Mutations in an antibody Fv designed against an Asp23/Gls24 family protein

The target was the Asp23/Gls24 family envelope stress response protein of Nonomuraea jabiensis: MAGLSGGLFGTVATYLPGRRLTGVSVNDRAVEIAIVATMERPLTETADEVRRAVTDLAGERRVNVRIDDIVEGP

The starting Fv, with VH and VL each numbered sequentially, was: VH: EVQLEESGPELVRPGTSVKISCKASGYTFTSRAIGWVKQRPGHGFEWIGDIGPSSGSTTNNEKFRGKAILTADTSSSTAYMQLSSLTSEDSAVYFCARFDPLTNGYDYWGQGTSVTVSS VL: DIVLTQAAFSNPVTLGASASISCRSSKSVLRNPVETFLYWYLQKPGQSPQLLIYQASRLQSGAPDRFSGSGSGTDFTLRISRVEAEDVGVYYCAQNLEEPMTFGGGTKLEIK

Backbone model:
């Protein structure tokens, strides 16, 4: 799966304000979003919020969330 | 209010083809993928594949390669599965189901289409 | 392919009692600490499957809250508190971590 050049990462970032986005992969069937999460929130809530935020962008694609790192606080 | 309505039962002869329809209503057809699942007694459920209605892109179980072809018609909000070269092993109930990207699972299912291949 | 194993029958249960149904996966279906690709479906007699539990433990919208799921990695359990007559049917676990998506053989819930 290859990401699109020309600002796909930036486009996805506009759907995720205040999140630390570390990666995006897109093909016809799936979107994978990688982020850095904080220790102060349940990871499942963070993943759910990311899925909800990008559903319109994903369209008919499945949305997969990956947590690349967990840090304390903002 | 989300509904997937499948076409009626099919009684067909070996070696022929059949095309099953799955008409969606109650949501934007192109917003969700449609999957297809086969159910036979003694064999449980077997996933056939799914299709993105907007792109026409499919993901297919290799077991059904050459057997099942998935298509979609956005103007009628209908997904189709064509089964070819039918044998008695194709006799089953076939379900279509809507993919939900929030759960990554299938949330709404059609009522099932019974296909009987008689010799 | 990931194989999911279920016993074909549950122990018969009286109405109002609790029931548990097990599912074992041949391979971990945990993608990361937040995504476990294990699902529970109920197929009532003569009906289509309905999704009860997604991501191993999350209750699907519209499913009764007396259903709960637990487990990790390869061993999973569906629990039904206060079993009702309408709960009769076959319960399937399913995984969607890897293609092809696969289902367990199903466990028939019996009420005595």
């Amino acid at each position: 799966m290859a990401g699109l050049s020309g600002g796909l990462f930036g486009t996805v970032a506009t759907y995720l304000p205040g999140r630390r986005l570390t990666g995006v992969s897109v093909n016809d069937r799936a979107v994978e979003i990688a982020i850095v999460a904080t220790m102060e929130r349940p990871l499942t809530e963070t993943a759910d919020e990311v899925r909800r935020a990008v559903t319109d962008l994903a369209g008919e694609r499945r949305v997969n969330v990956r947590i690349d790192d967990i840090v304390e606080g903002p | 209010e989300v509904q997937l309505e499948e076409s009626g039962p099919e009684l067909v002869r070996p070696g022929t083809s059949v095309k099953i329809s799955c008409k969606a209503s109650g949501y934007t057809f192109t917003s969700r993928a449609i999957g297809w699942v086969k159910q036979r007694p003694g064999h449980g459920f077997e996933w056939i594949g799914d299709i993105g209605p907007s792109s026409g892109s499919t993901t297919n179980n290799e077991k059904f390669r050459g057997k099942a072809i998935l298509t979609a018609d956005t103007s009628s909000s209908t997904a189709y599965m064509q089964l070819s070269s039918l044998t008695s092993e194709d006799s089953a109930v076939y379900f279509c189901a809507r993919f939900d990207p929030l759960t990554n699972g299938y949330d709404y299912w059609g009522q099932g289409t019974s296909v009987t291949v008689s010799s | 392919d990931i194989v999911l194993t279920q016993a074909a029958f549950s122990n018969p249960v009286t109405l109002g009692a609790s029931a548990s149904i097990s599912c074992r996966s041949s391979k971990s279906v945990l993608r990361n600490p937040v995504e476990t690709f294990l699902y529970w479906y109920l197929q009532k007699p003569g009906q289509s499957p309905q999704l009860l539990i997604y991501q191993a433990s999350r209750l699907q919208s519209g499913a009764p809250d007396r259903f709960s799921g637990s487990g990790s990695g390869t061993d999973f359990t569906l629990r039904i508190s206060r079993v009702e007559a309408e709960d009769v049917g076959v319960y399937y676990c399913a995984q969607n971590l890897e293609e092809p998506m696969t289902f367990g053989g199903g466990t028939k819930l019996e009420i005595k």

All structures and effects on binding described here were computed, and none was tested by experiment.

The first mutant combined VH P53V in CDR-H2 with VL R31Y in CDR-L1. VH P53 had rested against target E60, while VL R31 had formed a salt bridge with target E32 and touched N64. The pair was predicted to be harmless but no improvement, and the starting design was retained. The valine hydrogen-bonded to E60 through its backbone, and the tyrosine hydrogen-bonded to E32 while still touching N64, so a neutral donor may suffice there.

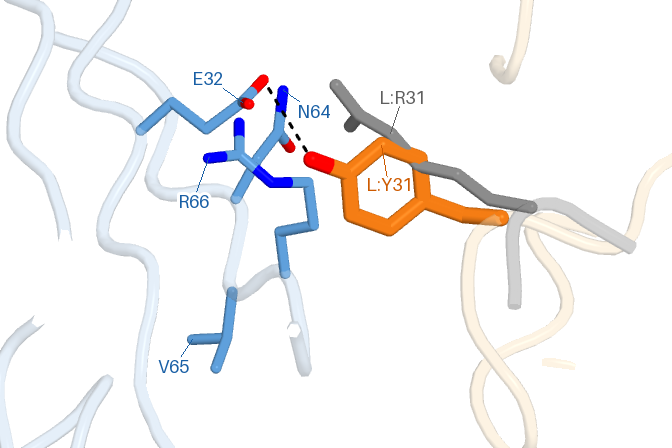
VL R31Y near target E32, N64, V65 and R66, with the old side chain gray, the new one orange and target residues blue. Each close-up shows one of several predicted models, with close polar atoms joined by dashes; the discussion ignores those that don't recur across predictions.

VH L102A shortened a CDR-H3 side chain that lay against R51 and R52 on the target's helix. This mutant ranked higher and became the best design so far. The alanine kept contact with R52 and made a backbone hydrogen bond to R51, while VH P101 reached target T55 and VL Y54 hydrogen-bonded to target D48. Less bulk probably let the loop settle closer to the helix.

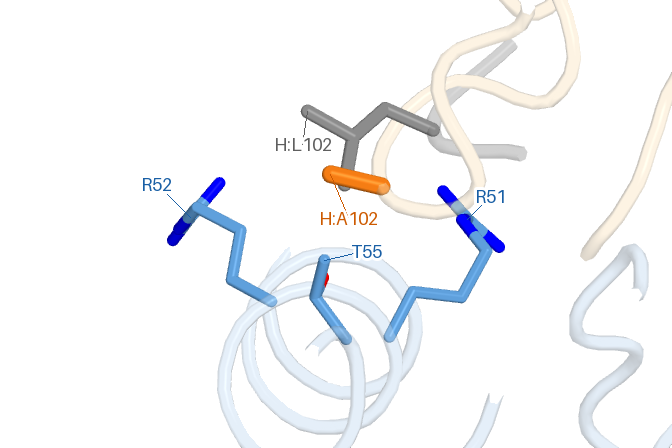
VH L102A with target R51, R52 and T55.

VL E35G removed a CDR-L1 side chain that formed a salt bridge with target R51, touched N64 and V65, and hydrogen-bonded to the V65 backbone. Binding was predicted to diminish sharply, and the mutation was dropped. Glycine only grazed R51, and VL Q55 lost its contact with that arginine too. The glutamate appeared to tie the target's helix and strand to one point on the antibody.

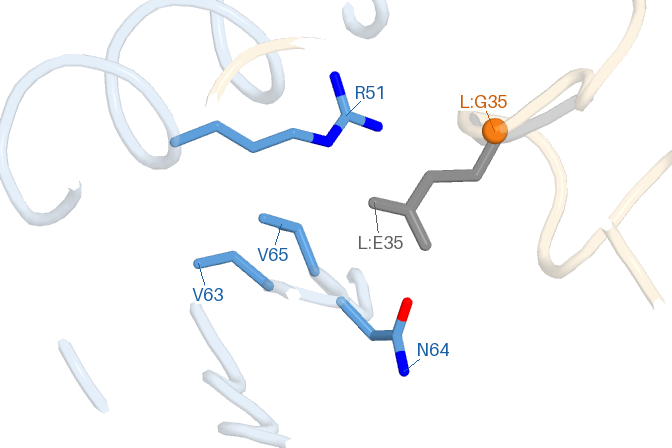
VL E35G with target R51, V63, N64 and V65.

VH P53F was paired with VL N96T in CDR-L3. The proline had touched target E60, and the asparagine had made a backbone hydrogen bond to target R62. The mutant ranked lower and was set aside. Phenylalanine bonded to E60 through its backbone, as valine had, but threonine scarcely reached R62. That lost bond was a plausible cause, although the bulky ring could also have contributed.

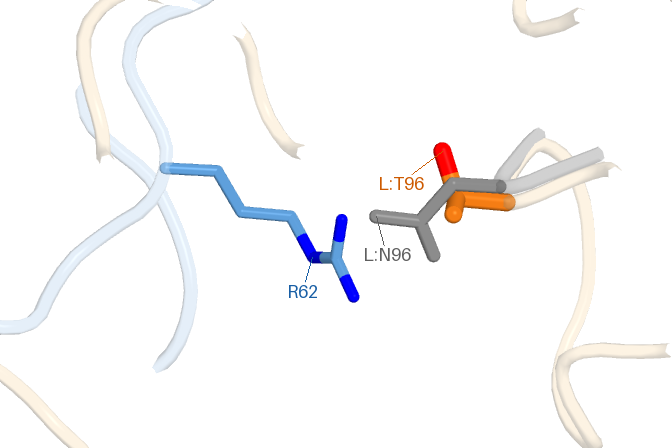
VL N96T with target R62.

VH P101I and VL E35L replaced the CDR-H3 proline on target T55 and the glutamate bridging R51 and V65. Together they were predicted to be very harmful, and neither was kept. No reliable binding arrangement emerged, so new contacts could not be read. Leucine could not have supplied the salt bridge, but this mutant did not separate that loss from the loss of proline.

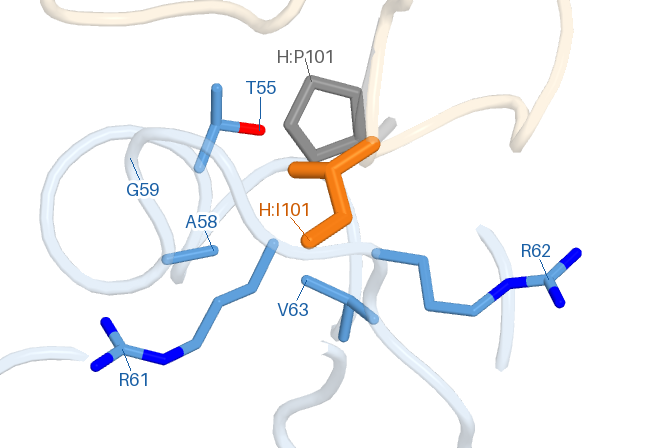
VH P101I, overlaid on the earlier design's pose, with target T55, A58, G59 and R62.

Another mutant combined the reversion VH A102L with VL N32S in CDR-L1. The alanine had contacted target R51 and R52, and the asparagine had hydrogen-bonded to the target V65 backbone. It ranked far lower than the best design so far and was discarded. Leucine lay against both arginines and kept the backbone bond to R51, but the contacts of VH P101 with T55 and VL Y54 with D48 disappeared. Serine hardly touched V65. Renewed crowding and a side chain too short for the strand may both have mattered.

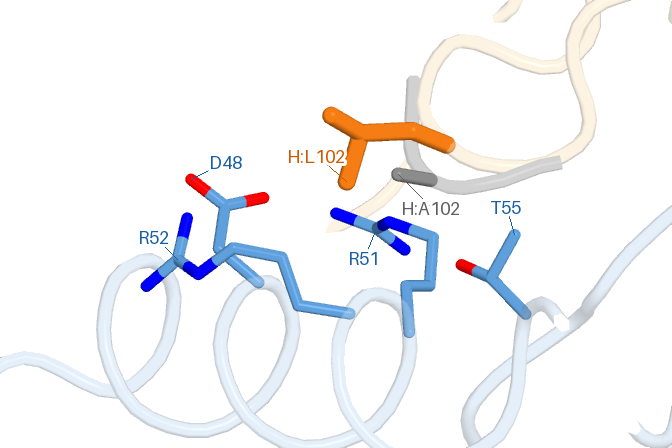
VH A102L with target D48, R51, R52 and T55.

VL N32S was then combined with VL N96D, changing the asparagines bonded to target V65 and R62. This mutant was predicted to bind more weakly and was not carried forward. The aspartate formed a salt bridge with R62, and VH R32 gained one with target D56, but serine again fell short of V65. The new charge pairs may not have repaid the lost bond, though the aspartate could have carried its own cost.

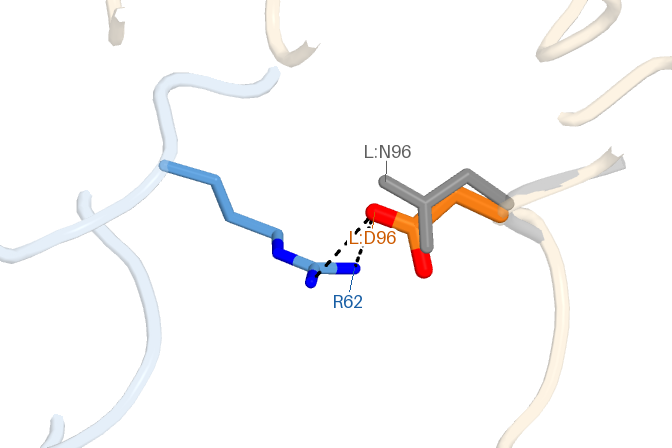
VL N96D with target R62.

VL R58F in CDR-L2 came with VL M101Y in CDR-L3. The arginine had touched target E45 and D48, forming a salt bridge with the latter, while the methionine had no consistent target contact. The pair was predicted to boost binding, and both mutations joined VH L102A in the best design so far. Phenylalanine covered T44, E45 and D48, tyrosine hydrogen-bonded to R62, and VH P101 extended to target A58. Broader coverage of the helix, the added bond, or both could have outweighed the lost salt bridge.

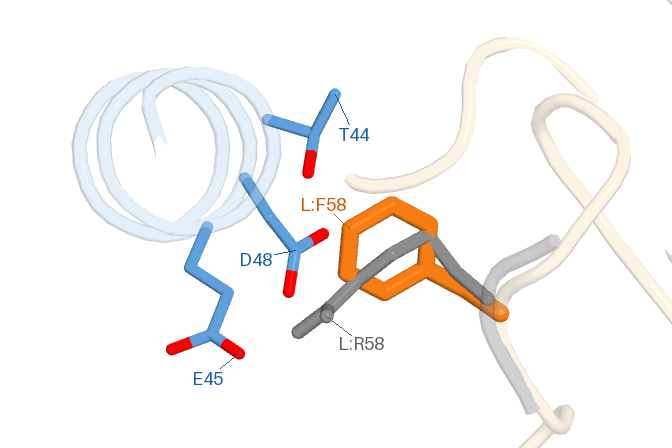
VL R58F with target T44, E45 and D48.

VH G52K in CDR-H2 was combined with VH D100L in CDR-H3. The glycine had only brushed target E60, and the aspartate had no stable contact. The mutant ranked higher, making it the new best design so far. Lysine hydrogen-bonded to the target D28 backbone and lay along E60, while leucine met T55. VH R32 paired with target D56, and VH A102 made a backbone bond to T55. VH S54 gained a bond to E60 as VH S55 lost its own. A long cation plausibly suited these acidic loops, and leucine could cover the threonine's methyl group, but neither mutation was tested alone.

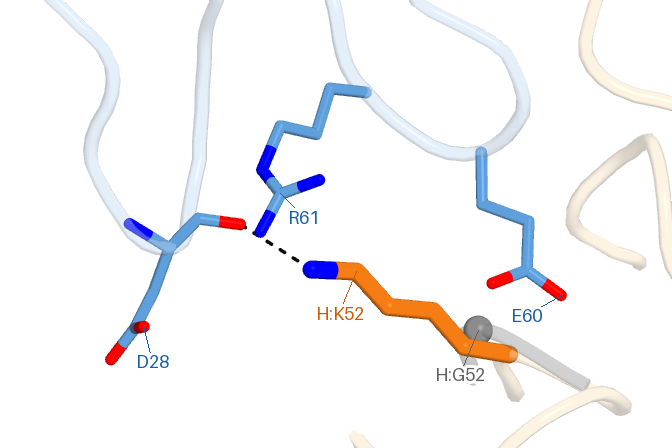
VH G52K with target D28, E60 and R61.

VL Y101W enlarged the aromatic residue that hydrogen-bonded to target R62. The mutant ranked about level, so tyrosine stayed. Tryptophan made only marginal contact with R62, suggesting that the tyrosine's hydrogen bond was not essential.

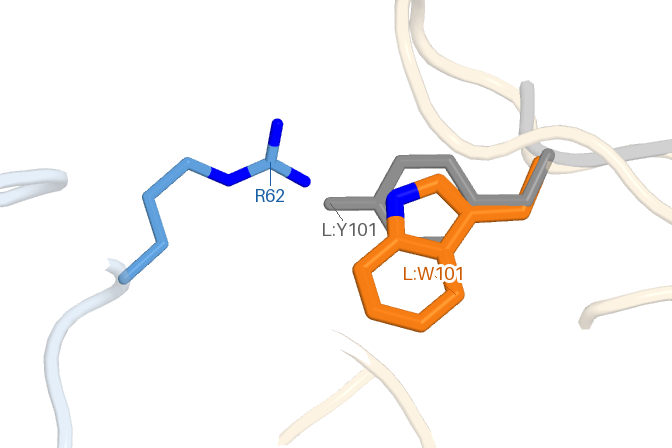
VL Y101W with target R62.

VH P101I was next made alone, replacing a proline that now lay against target T55, A58 and G59. It was predicted to bind far more weakly and was rejected. The complex could not be modeled with confidence. Since isoleucine is also hydrophobic, the proline's compact ring or its restraint of the CDR-H3 backbone was probably what mattered.

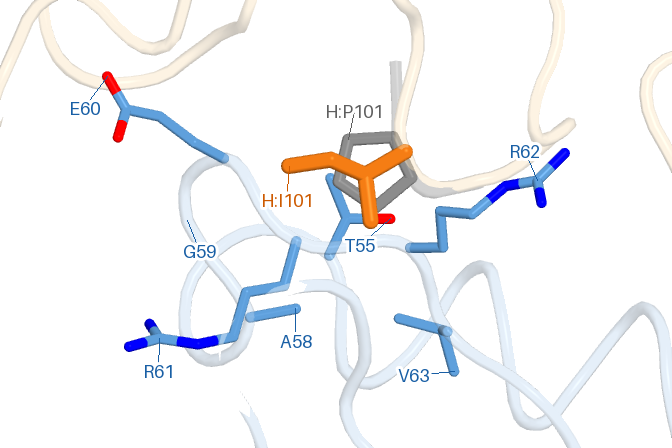
VH P101I with target T55, A58, G59 and neighboring residues E60 to V63.

VH S54R in CDR-H2 accompanied VL E35D. The serine had bonded to target E60 through both backbone and side chain, and the glutamate had linked target R51 with N64 and V65. The combination ranked lower and was not adopted. Arginine kept only the backbone bond and formed no salt bridge. Aspartate preserved the R51 salt bridge and the V65 backbone bond but no longer lay against N64 and V65, and VH L100 lost T55. The retained charge may explain why the drop was smaller than with glycine, while shorter reach or the missing serine hydroxyl could explain the remaining deficit.

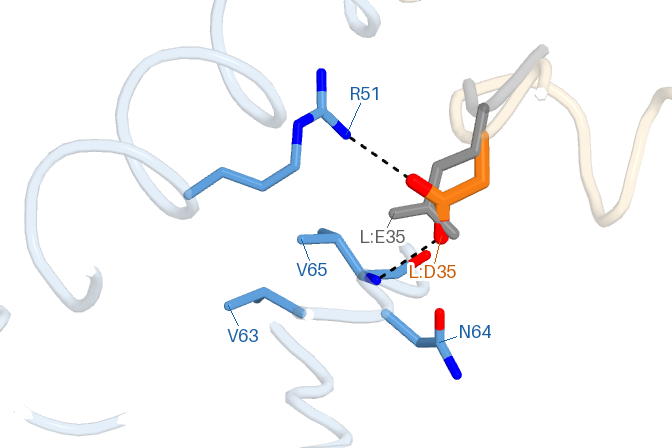
VL E35D with target R51, V63, N64 and V65.

VH S54Y and VH P101S changed the serine bonded to target E60 and the proline seated on T55, A58 and G59. Predicted binding fell steeply, and both were dropped. There was no dependable model from which to read contacts. The result fitted a need for proline, although a large tyrosine beside E60 might also have been disruptive.

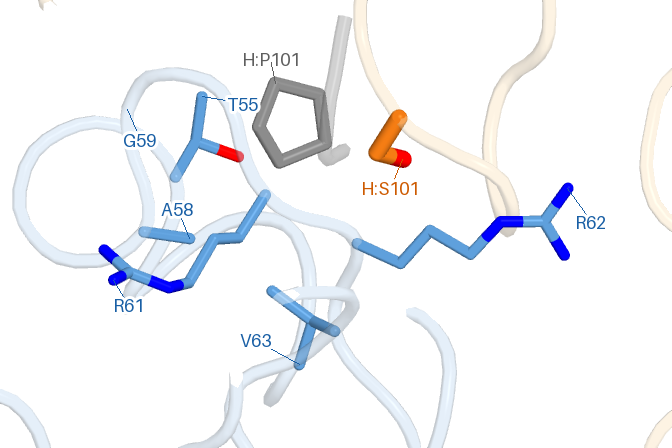
VH P101S, overlaid on the earlier design's pose, with target T55, A58, G59 and R62.

VH F99M in CDR-H3 and VL N96Q altered two neighbors of target R62, the first resting against it and the second bonded to it through the backbone. The mutant ranked much lower and was abandoned. Its placement on the target was uncertain, leaving the cause unresolved. Both replacements were more flexible, and methionine lacked the flat ring that can support an arginine.

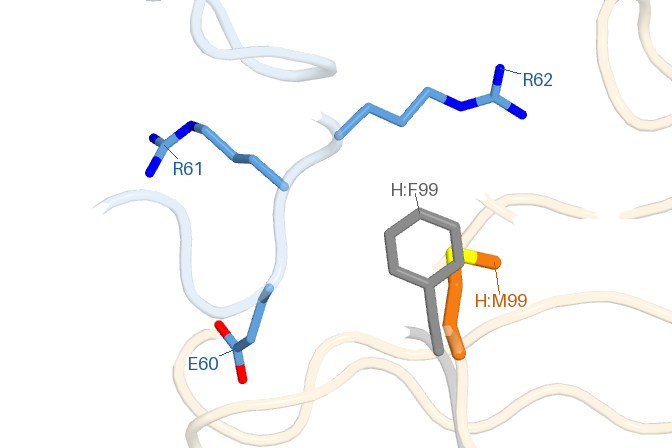
VH F99M, overlaid on the earlier design's pose, with target E60, R61 and R62.

VH R32S removed the CDR-H1 arginine that formed a salt bridge with target D56. It was predicted to diminish binding, so arginine remained. Serine only skimmed G59 and E60, and a new contact between VH P53 and E60 apparently did not compensate. A long, positive side chain seemed useful for reaching this end of the helix.

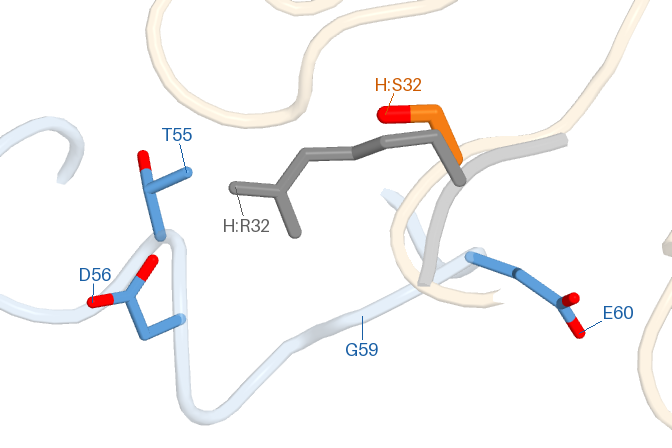
VH R32S with target T55, D56, G59 and E60.

The best design overall carried VH G52K, D100L and L102A with VL R58F and M101Y. It ranked far higher than the start and had a confidently modeled interface: VH: EVQLEESGPELVRPGTSVKISCKASGYTFTSRAIGWVKQRPGHGFEWIGDIKPSSGSTTNNEKFRGKAILTADTSSSTAYMQLSSLTSEDSAVYFCARFLPATNGYDYWGQGTSVTVSS VL: DIVLTQAAFSNPVTLGASASISCRSSKSVLRNPVETFLYWYLQKPGQSPQLLIYQASFLQSGAPDRFSGSGSGTDFTLRISRVEAEDVGVYYCAQNLEEPYTFGGGTKLEIK

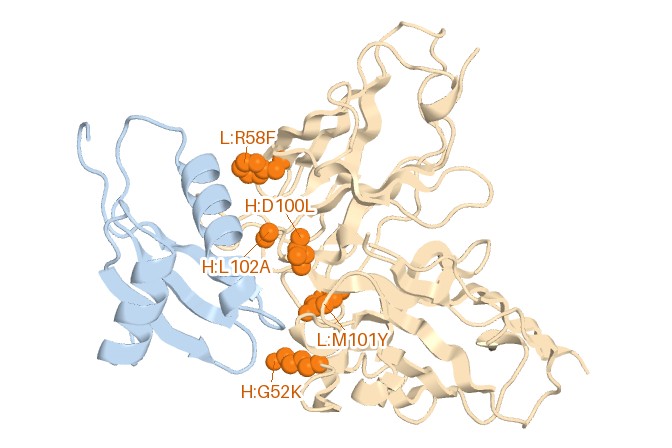
The final complex, with the target pale blue, the Fv pale orange and side chains that differ from the start as orange spheres.

The predictions favored a binder that held the target's helix and neighboring strand together. The clearest preferences were glutamate at VL 35, spanning target R51 and V65, and proline at VH 101, against target T55, A58 and G59. Single mutations also favored alanine over leucine at VH 102, close to the helix, and arginine over serine at VH 32, opposite target D56.

Evidence from paired mutations was less direct. It favored lysine at VH 52 by target D28 and E60, leucine at VH 100 on T55, and aromatics at VL 58 over the helix and VL 101 near R62. It also supported keeping VL N32 for the V65 backbone, VH S54 for E60, and VH F99 and VL N96 around R62. The predictions argued against stripping the VL 35 carboxylate, replacing the VH 101 proline, crowding VH 102, or assuming that an added salt bridge would offset a lost hydrogen bond to the strand.